# Nanobody mutations at a glutaredoxin interface

The target is a glutaredoxin from Bacillaceae: MKEVVLYSRPGCKLCEEVKQLIELFDAHVLEVNIEDNPDLLEKYILEIPVVDISGETLDYRSIDYFQLEKRLQ

The starting nanobody, numbered sequentially rather than by an antibody scheme: QVQLVESGGGLVQAGGSLRLSCAASGFTFGTDLMAWFRRAPGKEREFVAAIELLFGSTFYTDSVKGRFTISRDHAKNTVSLQMNSLRPEDTAVYYCATAHYLERKTYWGQGTRVTVSA

Folding the sequences together gives this model.
């Protein structure tokens, strides 16, 4: 089972959709709330959802089912 | 297409106040947050403040908490940044920005210059 780090915040509807997409694969989502860390908030507030899969990051500009499928199947 | 135009910059003495405005046009479904960033001469752009457009939650970088207030005027489709107790280190070009999820693109304004003199 692959582990995916998902940077998100409460109220981010696209972040929840991405979490649900990841869960369609044999993967576990580790959600990180950017509001809990000022450095993460500064880095990601205009970038979430951001996923990290084995050190590779994708953000809302590129995440979709196809990009996740390529990395998680 | 979304266009963002900042206004309200200028020269002010330390301890003074300025109010910046960001007018959005072409604003459509696909954005949920508006943010202010700033860039001082010779430095990287840094986050200042953000507001959720629907629920109104606000976020601030630590160095401006208690001094800056971000707010939204729904009637005018504008977002404002009230900057109080200004310091010389607040000198920068201030940009408003938003992420547009449907276009998968970040929109930035051209910026408004704020200069705080000692």
């Amino acid at each position: 089972m692959k582990e995916v780090v998902l940077y998100s915040r409460p109220g981010c509807k696209l972040c929840e959709e991405v979490k649900q997409l990841i869960e369609l694969f044999d993967a576990h989502v580790l959600e990180v709330n950017i509001e809990d860390n000022p450095d993460l908030l500064e880095k990601y507030i205009l970038e979430i959802p951001v996923v990290d899969i084995s050190g590779e990051t994708l953000d809302y500009r590129s995440i979709d089912y196809f990009q996740l499928e390529k990395r998680l199947q | 297409q979304v266009q963002l135009v900042e206004s309200g910059g200028g020269l002010v003495q330390a301890g003074g106040s300025l109010r910046l405005s960001c007018a959005a046009s072409g604003f459509t479904f696909g954005t949920d947050l508006m943010a202010w960033f700033r860039r001082a001469p010779g430095k990287e752009r840094e986050f200042v403040a953000a507001i959720e457009l629907l629920f109104g939650s606000t976020f601030y970088t630590d160095s401006v908490k208690g001094r800056f207030t971000i707010s939204r005027d729904h009637a005018k489709n504008t977002v404002s940044l009230q900057m109080n107790s200004l310091r010389p280190e607040d000198t920068a070009v201030y940009y408003c920005a938003t992420a547009h999820y449907l276009e998968r693109k970040t929109y930035w304004g051209q910026g408004t210059r704020v200069t705080v003199s000692a």

All structures here are computed, and every outcome is a prediction from the modelled interface rather than a measurement.

## CDR2 and CDR3

The first design pairs F59R in the nanobody's CDR2 with A97V in CDR3, and predicted affinity falls sharply. In the starting template, F59 rests against target E35 and L41, while A97 grazes target L46. The mutant cannot be placed reliably. Losing the aromatic ring beside the target leucine may hurt, but the valine could also be responsible.

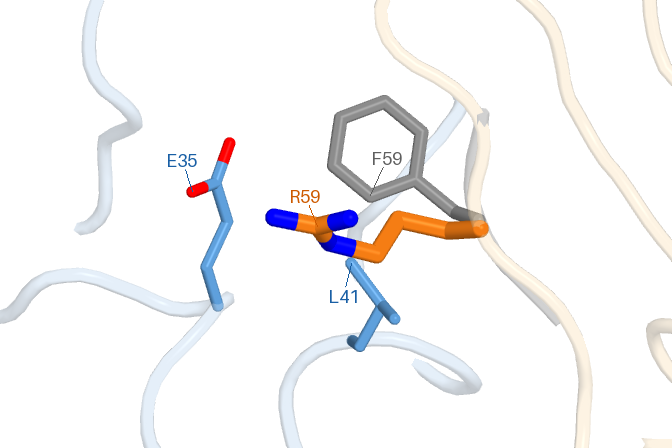
F59R laid onto the template's pose near target E35 and L41, with the old side chain gray, the new one orange and target residues blue. In every panel, a dashed line is a polar contact in that particular model; the text goes by what most predictions agree on, which may be fewer bonds.

A99M and R104M, both in CDR3, are predicted to weaken binding. M99 lies against target Y60, as the alanine does. R104 leans on target R61 and forms a salt bridge with target D64, whereas the uncharged M104 settles against target L14 and Y60. Binder K105 also loses its backbone hydrogen bond to target Y60, so the new packing seems a poor exchange.

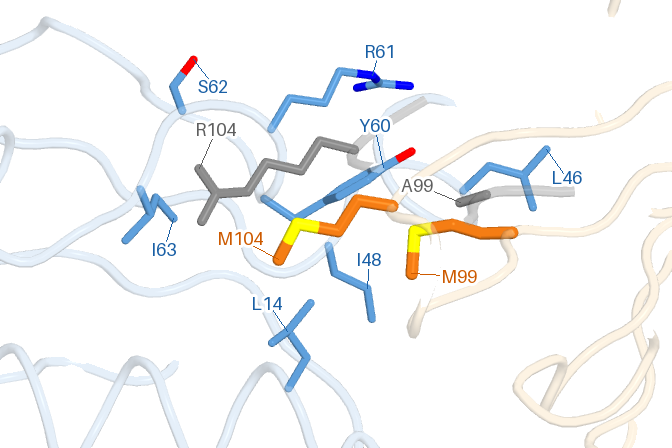
R104M and A99M, with target residues including L14, Y60 and R61.

With E52D in CDR2 and T106D in CDR3, predicted affinity rises, and this design becomes the template. The shorter D52 keeps the salt bridge to target R9. D106 preserves the backbone hydrogen bond to target Y60 and trades threonine's other hydrogen bonds for a salt bridge with target R61. That charge pairing is a plausible cause, though binder F55 also gains contact with target G11.

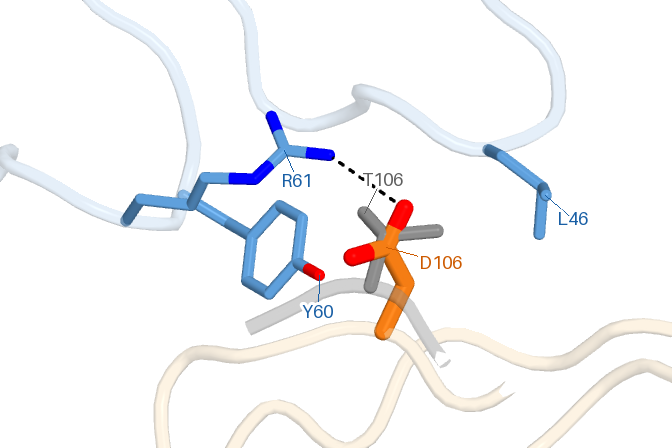
T106D beside target L46, Y60 and R61.

H100L with R104V, in CDR3, is predicted to weaken binding greatly. H100 only brushes target Y60, but R104 engages the target at R61, the I63 backbone and D64. Valine offers neither that reach nor that charge, although without a dependable model of the complex this explanation is tentative.

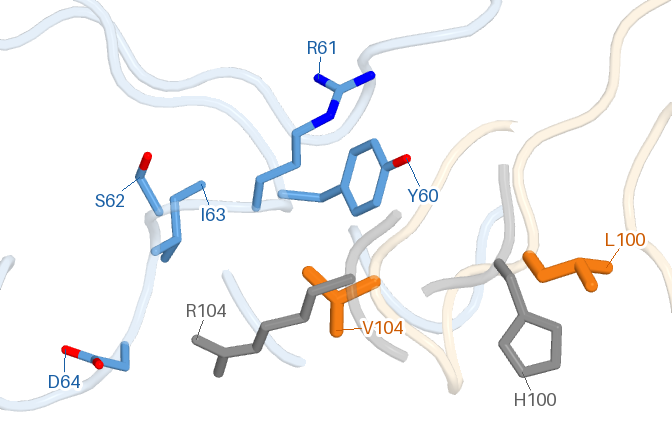
R104V and H100L beside the target stretch from Y60 to D64.

## CDR1 and its neighbouring loops

T31V in CDR1 and H100N in CDR3 leave predicted affinity essentially unchanged, so the template stays. Neither residue at 31 contacts the target consistently, and N100 skims target Y60 just as histidine does. Binder Y101 loses its packing against target Y60 at no evident cost.

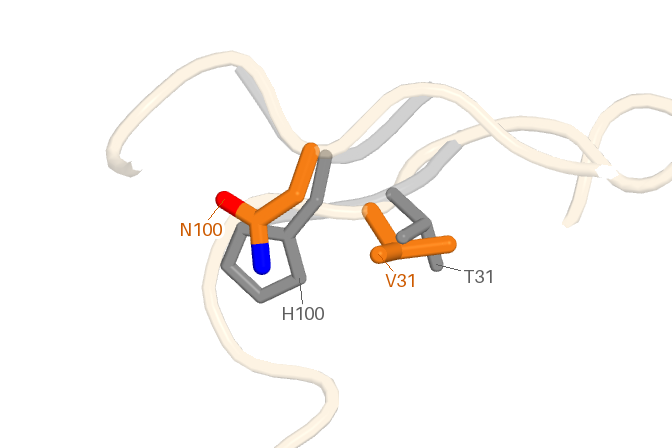
H100N and T31V, with no target residue close enough to be drawn.

L33V in CDR1 and L54D in CDR2 are predicted to strengthen binding, and both enter the template. Valine maintains leucine's contact with target I45. L54 has no regular partner, whereas D54 forms a salt bridge with target K13, and framework F47 additionally reaches target L41. The gain may come from putting an idle position to work against a positive charge.

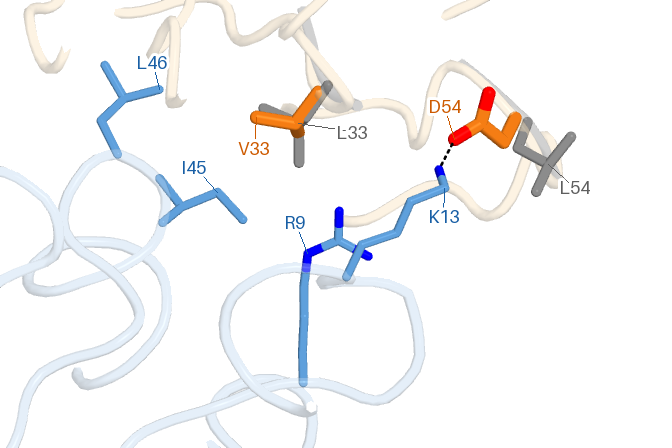
L33V and L54D with target R9, K13, I45 and L46.

## CDR3 and the target loop around Y60

Predicted affinity falls with A99E and K105R. E99 retains alanine's contacts with target L46 and Y60 and adds a hydrogen bond to the target E47 backbone, while R105 keeps the backbone bond to target Y60. Elsewhere, binder D32 switches its salt bridge from target R9 to K13. Tucking a carboxylate among largely nonpolar neighbours may cost more than the hydrogen bond repays.

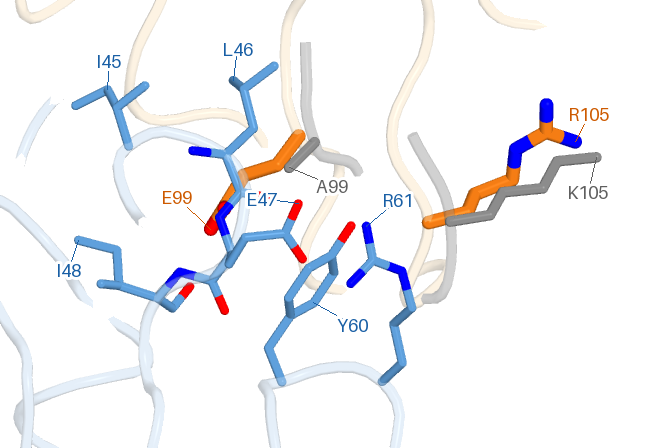
A99E and K105R, with target residues including L46, E47 and Y60.

Combining H100L with Y101I lowers predicted affinity steeply. Position 100 remains marginal, and I101 touches both target L14 and Y60, where tyrosine packs only against L14. Binder F47 loses target L41, but the contacts do not explain so large a drop.

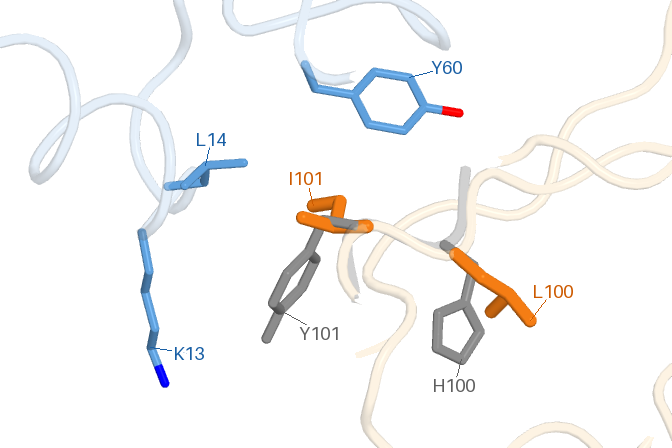
Y101I and H100L near target K13, L14 and Y60.

A35W in CDR1 together with R104E is predicted to weaken binding severely, and no trustworthy pose emerges. A35 lies just within reach of target L46, perhaps with too little room for tryptophan. In this template R104 contacts target R61 and the I63 backbone, and a glutamate there might be repelled by target D64. Either mutation could be responsible.

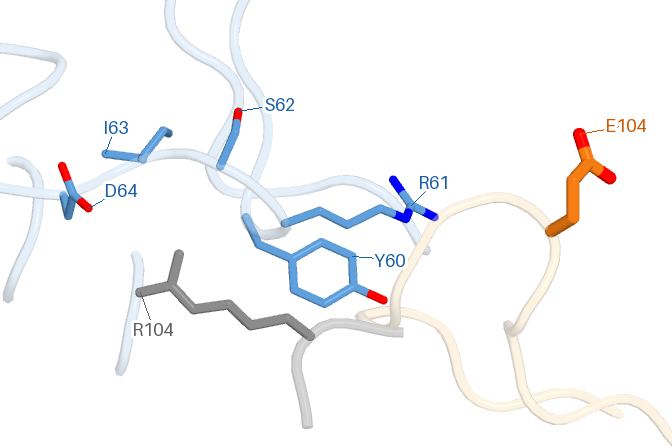
R104E laid onto the template's pose beside target Y60 through D64.

For R104W with K105Y, predicted affinity again falls a long way. W104 lies against target Y60 and R61 but lacks arginine's hydrogen bond to the target I63 backbone. Y105 scarcely meets target Y60, and the backbone bonds to that residue from binder positions 105 and 106 both vanish. The bulky rings probably pull CDR3 out of register.

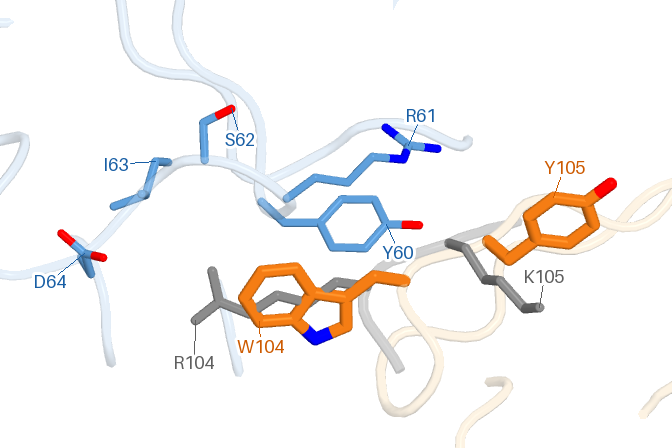
R104W and K105Y against target Y60 through D64.

## The target patch from R9 to L14, and CDR3

D32E in CDR1 and R104T are predicted to weaken binding. The longer E32 gives up the salt bridge to target R9, instead touching target K13 and bonding to its backbone. T104 contacts target Y60 in place of R61 and I63. Both residues find new partners, apparently less useful ones.

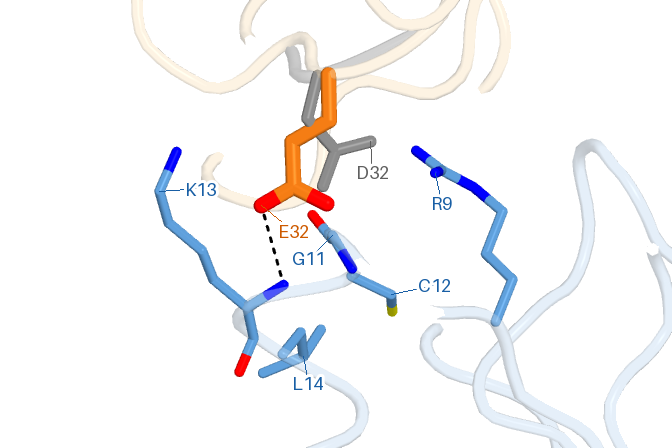
D32E with target R9 and G11 through L14.

D52I and R104K bring a large fall in predicted affinity. I52 touches target R9 but cannot form aspartate's salt bridge. K104 keeps the positive charge and the contact with target R61, yet misses the target I63 backbone. Binder D54 and F55 also lose their holds on target K13 and G11, suggesting a wider disturbance of CDR2.

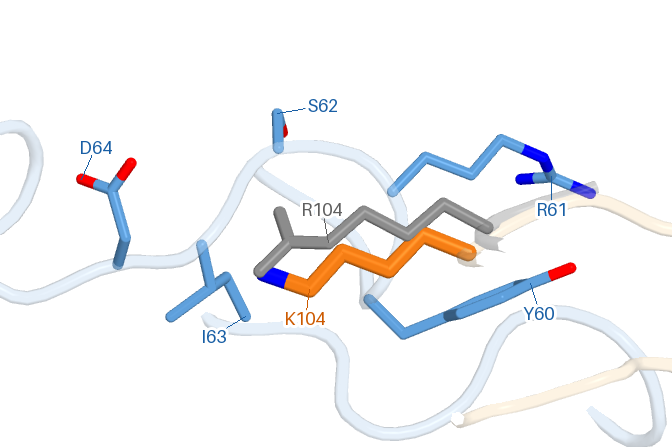
R104K alongside target Y60 through D64.

When D54K is paired with H100E, predicted affinity drops. The charge reversal at 54 removes the salt bridge to target K13 and leaves the new lysine without a stable partner. E100, like histidine, hardly reaches target Y60, so the lost ion pair is the likelier cause.

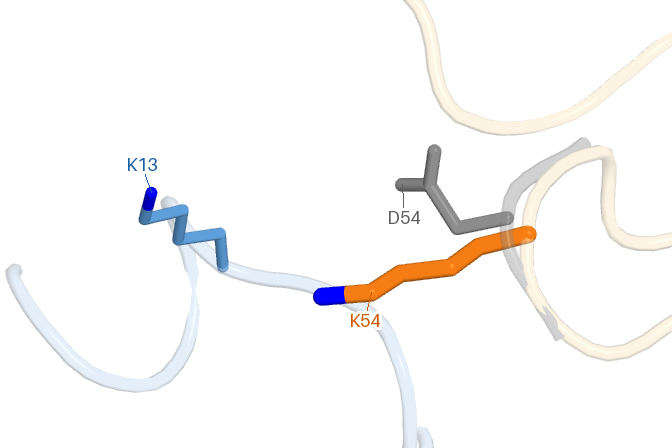
D54K near target K13.

V33I with Y101A is expected to weaken binding. Isoleucine meets target I45 as valine does, but alanine at 101 is too short to reproduce tyrosine's packing against target L14. Uncovering that leucine plausibly accounts for the loss.

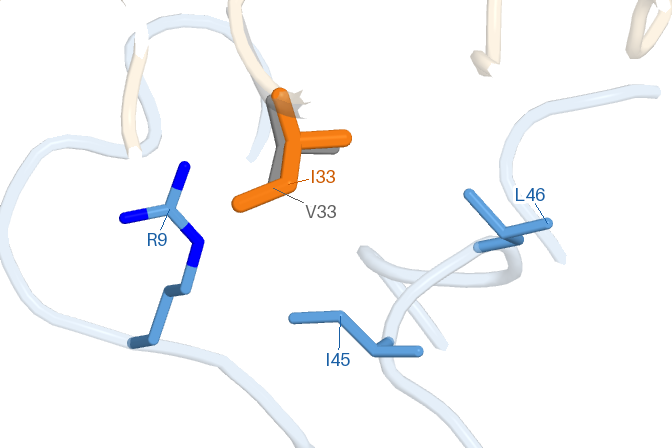
V33I with target R9, I45 and L46.

V33L, along with S57I in CDR2, raises predicted affinity and gives a new template. The restored L33 reaches target R9 as well as I45. Serine at 57 has no lasting contact, whereas isoleucine sits against the nonpolar ring of target P10. Binder F55 and F59 extend to target K13 and R9 respectively, and binder F47 gains a backbone hydrogen bond to target E42, suggesting a closer fit overall.

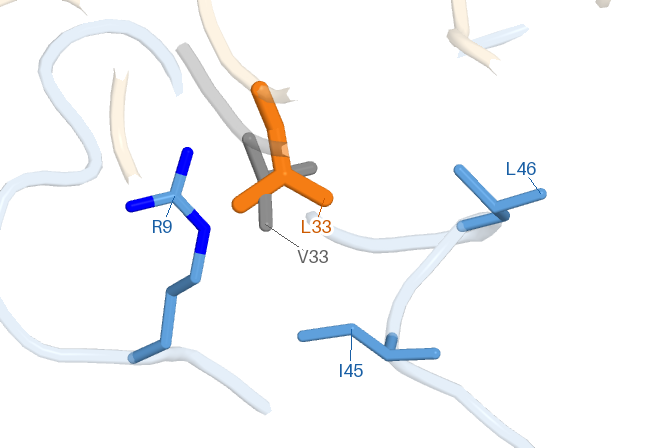
V33L with target R9, I45 and L46.

F55L and R104F are predicted to weaken binding. F55 covers target G11 and K13, while leucine merely grazes G11. F104 contacts target Y60 and R61 but cannot supply arginine's hydrogen bond, here to the R61 backbone. As in the W104 design, binder positions 105 and 106 lose their backbone bonds to target Y60.

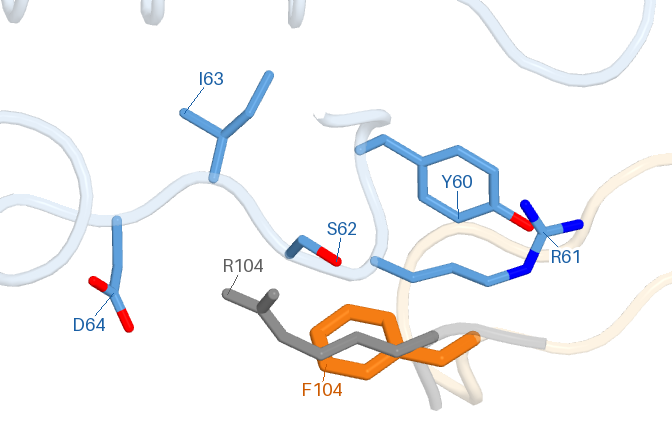
R104F beside target Y60 through D64.

## The whole interface

The best design carries E52D, L54D, S57I and T106D, with position 33 back at leucine. Its interface is confidently modelled, and it is predicted to bind far more strongly than the starting nanobody.

Its sequence is: QVQLVESGGGLVQAGGSLRLSCAASGFTFGTDLMAWFRRAPGKEREFVAAIDLDFGITFYTDSVKGRFTISRDHAKNTVSLQMNSLRPEDTAVYYCATAHYLERKDYWGQGTRVTVSA

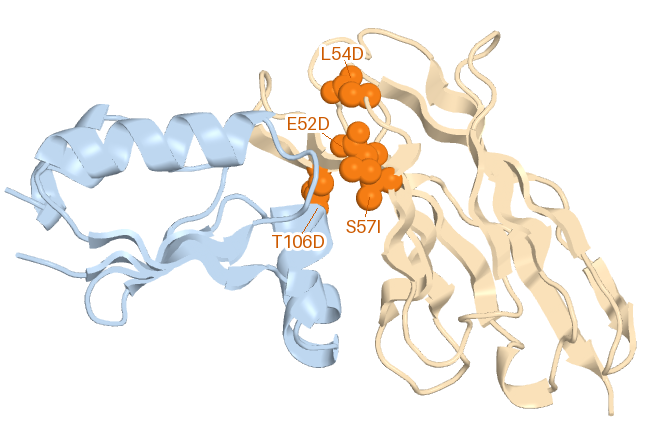
The final complex, with the target pale blue, the binder pale orange and side chains that differ from the start as orange spheres.

The predictions favor acidic binder residues facing the target's positive charges: D32 and D52 at R9, D54 at K13, and D106 at R61. Around these they favor nonpolar and aromatic packing, with binder L33, F47 and F59 on target I45, I57 on target P10, F55 on target G11 and K13, and Y101 on target L14. Framework F37 and W108, never mutated, cover target L46.

In CDR3, the models prefer a small A99, arginine at 104, and backbone hydrogen bonds from 105 and 106 to target Y60. Every design replacing R104 fares worse, even the lysine one, although each carries a second mutation. Because mutations always come in pairs, these individual preferences remain inferences. The predictions argue against removing the paired acids, replacing the binder's contacting aromatic rings, or adding bulk to CDR3 at the expense of its backbone bonds.